Client: What chemical problem does this site pose for a binder?

Consultant: The target is a type II toxin-antitoxin system death-on-curing family toxin from Spirosoma, possibly just one domain of it. The site is largely helical and mixes aromatic and aliphatic side chains with polar and charged ones. A binder has to cover the oily surface without stranding polar groups away from water.

Client: Here is the target sequence: MMGNRRITFADFEALLKFAQEYHRLKDEPIPSLNNDSRGKIESCLSTPFQIFYGAVAFKGLFKKAAALFYYIAKGHPLANGNKRMACITVGFFLFKNHWYIGATNEDLISLARYTANSHAQDKDECMNRIEQVLRECAERMQPSPTND

And here is the starting design, a 73-residue minibinder: MSKRELERMVQAHIDGMRRGDADVIFDLAFAMILFTRNALDPDDPEDAELLELLDRLEERLRRVYEEVKRERQ

Structure prediction before any mutation:
């Protein structure tokens, strides 16, 4: 299976700092990145790539993207801003893997809110909905033309 | 990434900001520009040209974002 590029902790930290500084996060203070925050973040970033009983837990790019979105929005690794960071992080994950979220009628922050408020027993349904939305919104990046 | 694809990507996000959550879409587009910029070599003439384009696209993206935020205040 072709390997997918991952979001590293450094990637996440850079995205968080940008969102905080550039947009002056209203009503959301700049979180302190301590040992507890880092561990929670690293868990959210690594879980989509887990191998469970010898099998890939989330098969394919968009299932991994949905898991990433789900665990950030629901797992609450930050004191604040988890919904926004779920959107930004999943979008950047797709971008690193040659997709970008194009024009969409779906409100991603509303999807993150739905995810955060969902019941754990509905996890599979929630992840399937996230995957469907991401597949509908994503556009494949065109490589540089070499012929044509 | 070609000049055409970069312009298309930024335009898609401009259109998205006008229809959706401008804050999230702007953050995403800016992160994509930053990532692209970091992958380019300013000493390579073709990459230097793309870097100049990215500067103009970022300015356009920011201008639209501020316009949308002002209109929704």
């Amino acid at each position: 299976m072709m390997g997918n590029r991952r979001i590293t902790f450094a990637d996440f930290e850079a995205l968080l700092k940008f969102a905080q500084e550039y947009h002056r996060l209203k009503d959301e203070p700049i979180p302190s990145l301590n040992n507890d925050s880092r561990g929670k973040i690293e868990s959210c970033l690594s879980t989509p790539f887990q191998i469970f009983y010898g099998a890939v837990a989330f098969k394919g790019l968009f299932k991994k993207a949905a898991a990433l979105f789900y665990y950030i929005a629901k797992g609450h690794p930050l004191a604040n801003g988890n919904k926004r960071m779920a959107c930004i992080t999943v979008g950047f994950f797709l971008f690193k893997n040659h997709w970008y979220i194009g024009a969409t009628n779906e409100d991603l922050i509303s999807l993150a809110r739905y995810t955060a408020n969902s019941h754990a027993q509905d996890k599979d349904e929630c992840m399937n909905r996230i995957e469907q939305v991401l597949r509908e919104c994503a556009e494949r990046m065109q490589p540089s033309p070499t012929n044509d | 990434m070609s000049k055409r694809e970069l312009e298309r990507m930024v335009q898609a996000h401009i259109d998205g900001m006008r229809r959706g959550d401008a804050d999230v879409i702007f953050d995403l587009a800016f992160a994509m520009i930053l990532f692209t910029r970091n992958a380019l070599d300013p000493d390579d003439p073709e990459d230097a040209e793309l870097l100049e384009l990215l500067d103009r696209l970022e300015e356009r993206l920011r201008r639209v974002y501020e316009e949308v935020k002002r209109e929704r205040q």

How are the outcomes judged?

Consultant: Every structure is computed, and every verdict comes from rating those modelled interfaces, with nothing measured. Each step makes a substitution in the binder and compares it with the current lead.

Client: Then start with E5N, in the binder's first helix.

Consultant: It ranks better and becomes the current lead. E5 rests against the target's Q142, while N5 forms a hydrogen bond to that residue's backbone. The binder's H13 also picks up target I101 and G102, and its D21 loses target I109. With contacts shifting elsewhere too, the gain need not come from the hydrogen bond.

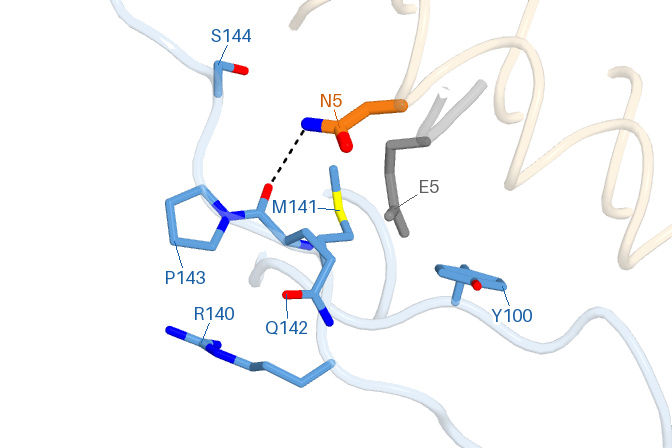
E5N near target Y100, M141 and Q142, with the old side chain gray, the new one orange and target residues blue. These views use one predicted model apiece and draw its polar contacts as dashes; the text follows the consensus of the predictions, so the two can differ.

Client: What about L28A, in the second helix?

Consultant: That is a large predicted loss. L28 lies against the target's I88, G91 and I101, whereas the alanine variant has no reliable placement on the target. Glycine has no side chain, so G91 plausibly leaves a hollow that leucine fits and alanine cannot fill.

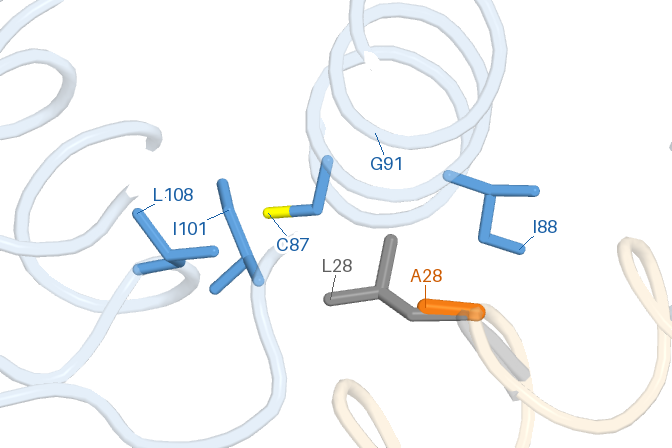
L28A laid onto the earlier design's pose, with target I88, G91 and I101.

Client: And M32L, a turn further along?

Consultant: It is predicted to impair binding. Both side chains touch the target's F95. Elsewhere, the binder's D23 and D27 trade packing against target H23 for target R24, with D23 forming a salt bridge, and its L28 loses target I88. Branched leucine may sit less easily here than a flexible, unbranched chain, nudging the helix.

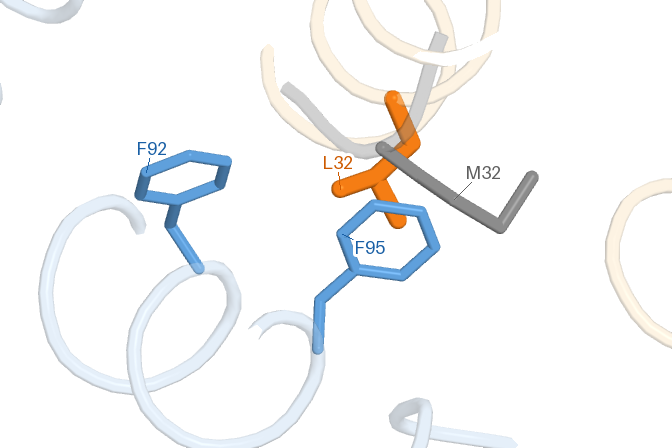
M32L beside target F92 and F95.

Client: How does A31P fare in the same helix?

Consultant: It ranks far worse. A31 sits against the target's F92, and with proline the complex cannot be modelled with confidence. Proline lacks the backbone NH that a helix uses for hydrogen bonding, so it probably distorts the helix that carries much of the interface.

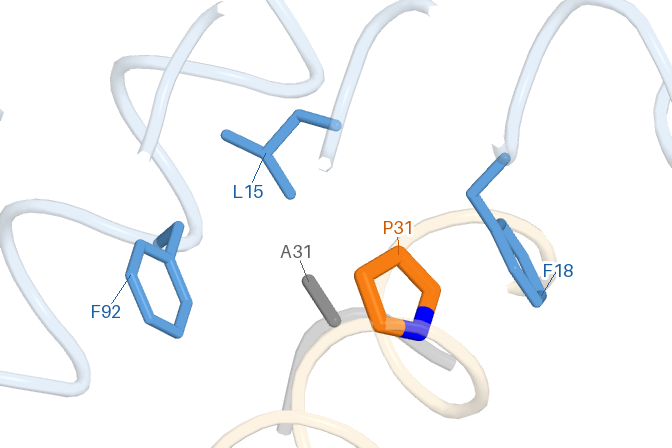
A31P with target L15, F18 and F92.

Client: What does A12M do in the first helix?

Consultant: It gives a predicted loss. A12 only grazes the target's Y100, G102 and A103, while methionine settles against Y100 and E139. The contacts alone don't explain the result, though a long nonpolar chain beside a glutamate may be an awkward fit.

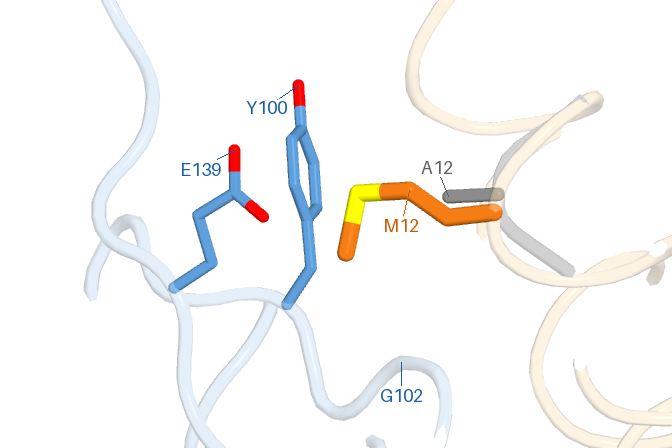
A12M with target Y100, G102 and E139.

Client: And S2I, in the loop at the binder's N-terminus?

Consultant: The design ranks worse. S2 just brushes the target's P145, and isoleucine finds no lasting partner. The binder's M1 also loses target F95 and M141, and its H13 loses target I101. Serine often caps the start of a helix, which isoleucine cannot do, so this end may become less settled.

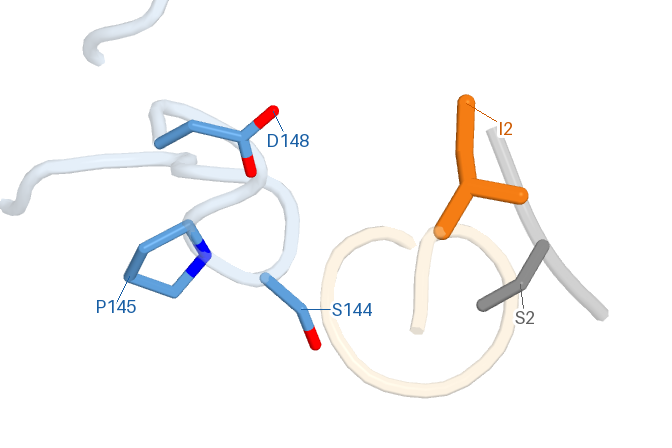
S2I near target S144, P145 and D148.

Client: What happens with F35Y, in the second helix?

Consultant: This substitution is predicted to boost binding, and it joins N5 in the current lead. F35 contacts the target's F92, while tyrosine reaches F92, F95 and K96. Keeping the ring and adding a polar tip seems to suit a spot where aromatic residues meet a lysine, although no hydrogen bond is evident. Among other shifts, the binder's A12 gains target Y100, its D27 gains target A19, and its L28 exchanges target I88 for F92.

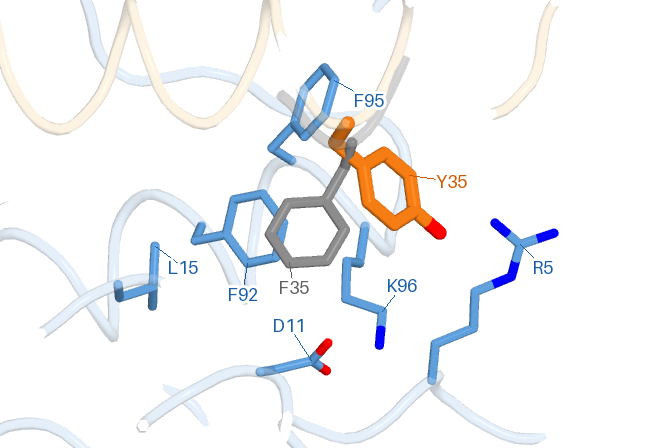
F35Y with target L15, F92, F95 and K96.

Client: Back at position 32, what about M32Q?

Consultant: That brings a predicted gain and is carried forward. Methionine touches the target's F95, and glutamine touches both F92 and F95. The binder's Y65 also gains target Y22, while its F30 loses that residue and its H13 loses target G102. Like methionine, glutamine has a flexible, unbranched stem, so shape may matter more here than oiliness. Leucine was tried before Y35 arrived, however, which makes that comparison imperfect.

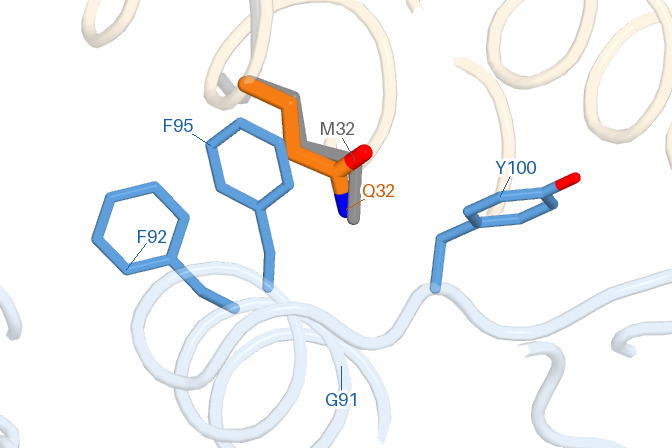
M32Q with target G91, F92, F95 and Y100.

Client: Suppose N5E restores the original glutamate?

Consultant: The ranking is essentially unchanged, and the current lead keeps N5. Glutamate now also makes a hydrogen bond to the backbone of target Q142, though it lacks asparagine's packing there, and the binder's Y65 loses target Y22. In this background either polar residue seems to serve, so the earlier gain is no general rule in favor of asparagine.

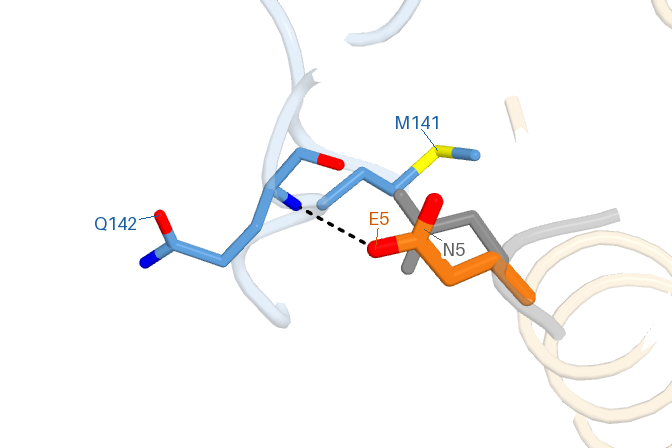
N5E beside target M141 and Q142.

Client: How about V24A, early in the second helix?

Consultant: It is predicted to diminish binding sharply. V24 nestles against the target's R84 and I109, and the alanine variant yields no trustworthy arrangement of the two chains. Valine's branches probably fill the space between the isoleucine and the arginine's hydrocarbon stem, which a lone methyl would leave open.

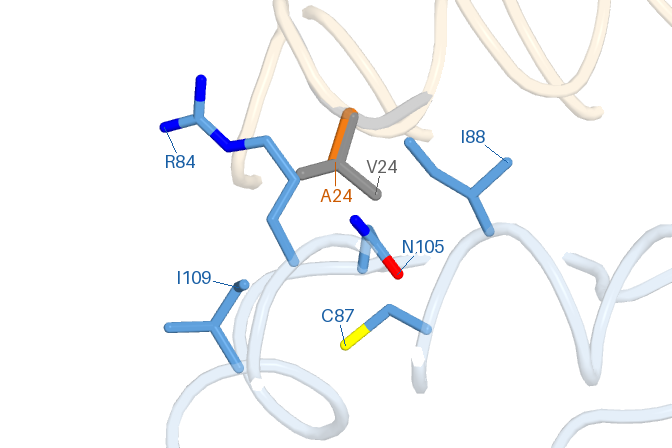
V24A laid onto the earlier design's pose, with target R84, C87 and I109.

Client: And Y65L, in the third helix?

Consultant: A predicted loss follows. Y65 leans on the target's Y22 and makes a hydrogen bond to its H23, whereas leucine keeps no consistent contact. The binder's A31 also loses target F92, and its Y35 loses target K96. Leucine is shorter and has neither ring nor hydroxyl, so it likely cannot replace either interaction.

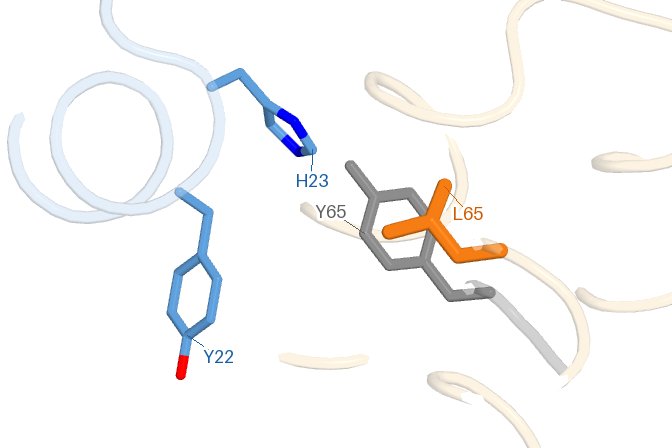
Y65L beside target Y22 and H23.

Client: What comes of D21L, in the loop before the second helix?

Consultant: It ranks far worse. D21 touches the target's I109 in the current lead, and the leucine variant has no dependable docked structure. That contact doesn't explain the loss, since leucine might be expected to suit an isoleucine. Aspartate often stabilizes turns and helix starts, so its value may lie in shaping the binder.

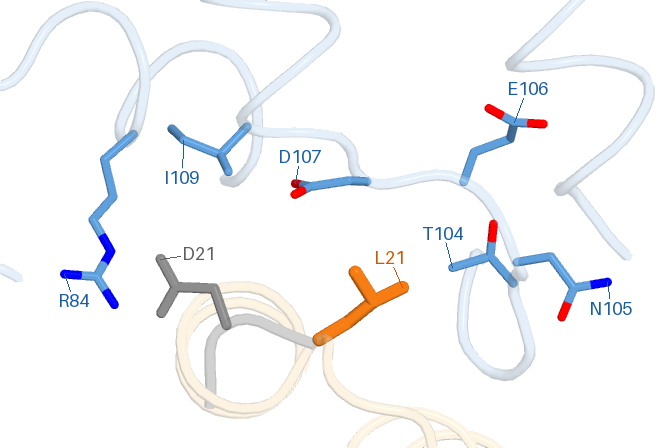
D21L near target R84, D107 and I109.

Client: Returning to position 28, what does L28E give?

Consultant: A large predicted loss. L28 now lies against the target's G91 and F92, and with glutamate the binder's position becomes uncertain. Glutamate has roughly the necessary reach, but it would presumably bury a charge against nonpolar surface, with little to compensate for the water it sheds.

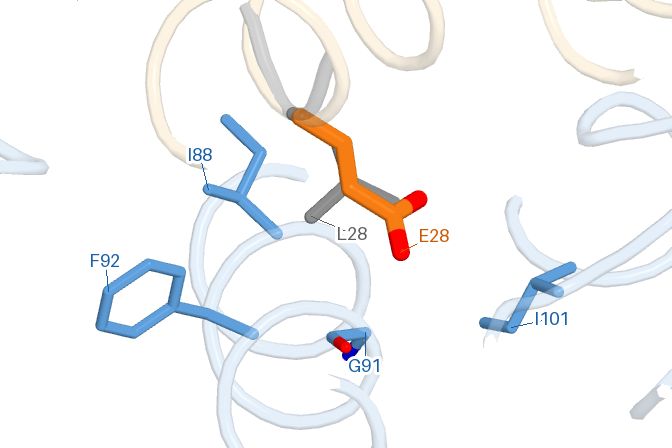
L28E laid onto the earlier design's pose, with target I88, G91 and F92.

Client: And Y35R?

Consultant: That is predicted to impair binding severely. Y35 spans the target's F92, F95 and K96, while the arginine variant produces no convincing complex. Arginine can stack on aromatic rings, but here it removes the ring shared by phenylalanine and tyrosine and may bring a positive charge close to K96.

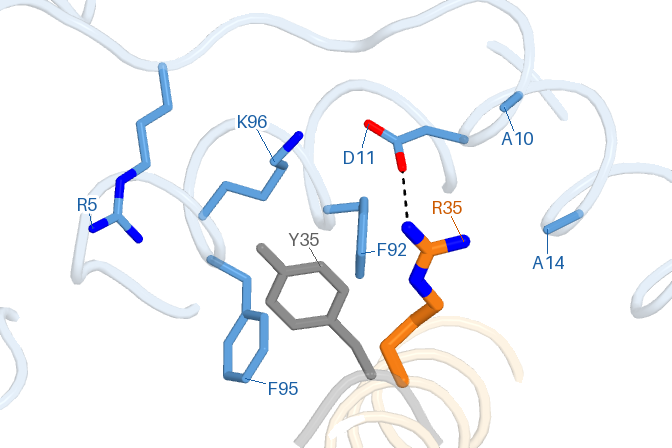
Y35R with target R5, F92, F95 and K96.

Client: How does L28Y compare?

Consultant: The variant ranks far worse. Leucine's fit against target G91 and F92 gives way to a model too uncertain to read contacts from. Tyrosine is probably too bulky, and its hydroxyl may be hard to satisfy. Together with alanine and glutamate, it suggests that this spot selects for both size and nonpolar character.

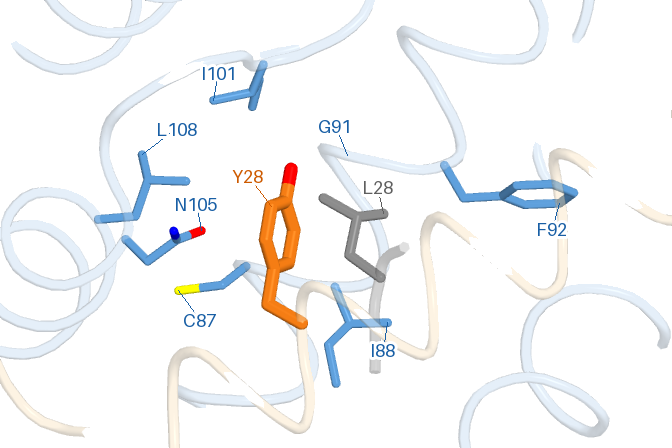
L28Y with target I88, G91, F92 and I101.

Client: What about I25F, also in the second helix?

Consultant: It is predicted to improve binding and becomes the current lead. I25 has no persistent contact with the target, whereas phenylalanine reaches its I101 and N105. The binder's A31 loses target F92, but the longer, flat side chain appears to more than compensate by covering surface that isoleucine misses.

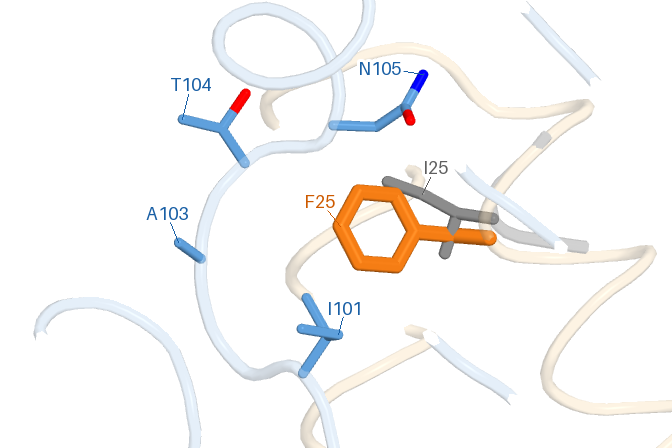
I25F with target I101, A103, T104 and N105.

Client: Which design is best overall?

Consultant: The one combining E5N, I25F, M32Q and F35Y. It ranks far better than the start and has a confidently predicted interface, though whether it really binds is unknown.

Its sequence is: MSKRNLERMVQAHIDGMRRGDADVFFDLAFAQILYTRNALDPDDPEDAELLELLDRLEERLRRVYEEVKRERQ

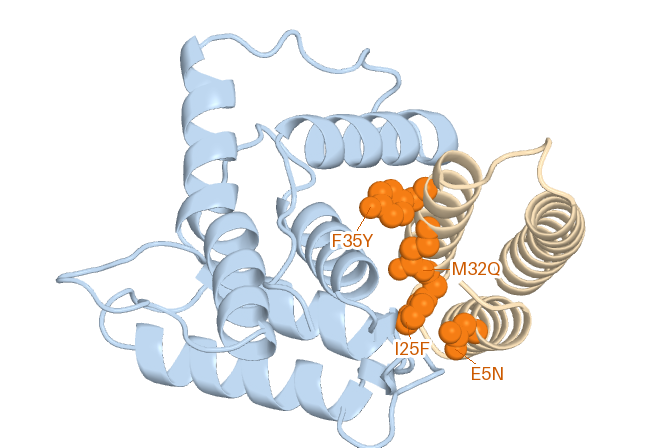
The whole final complex, with the target pale blue, the binder pale orange and side chains that differ from the start as orange spheres.

Client: So what does this target want from a binder?

Consultant: The predictions favor an interface carried by the binder's second helix. Position 24 wants a branched nonpolar side chain such as valine against target R84, C87 and I109, and position 28 wants leucine's size and oiliness over G91 and F92. An aromatic ring at 25 extends coverage to target I101 and N105. Beside target F92 and F95, the preference is for unbranched glutamine at 32 and tyrosine at 35, which also reaches K96.

Around that core, the models favor tyrosine at binder position 65, with its hydrogen bond to target H23. The binder's D27 also bonds to H23, its R62 bonds to target Y22, and its D23 forms a salt bridge with target R84, though no substitution tests those positions. Binder position 5 accepts asparagine or glutamate, while S2, A12 and D21 each do better than the larger nonpolar replacement tried.

The predictions argue against shrinking binder position 24 or 28, putting charge or a bulky ring at 28, or introducing proline at 31, leucine at 32 or arginine at 35. They favor nonpolar side chains closely fitted to the core, with polar groups kept around it.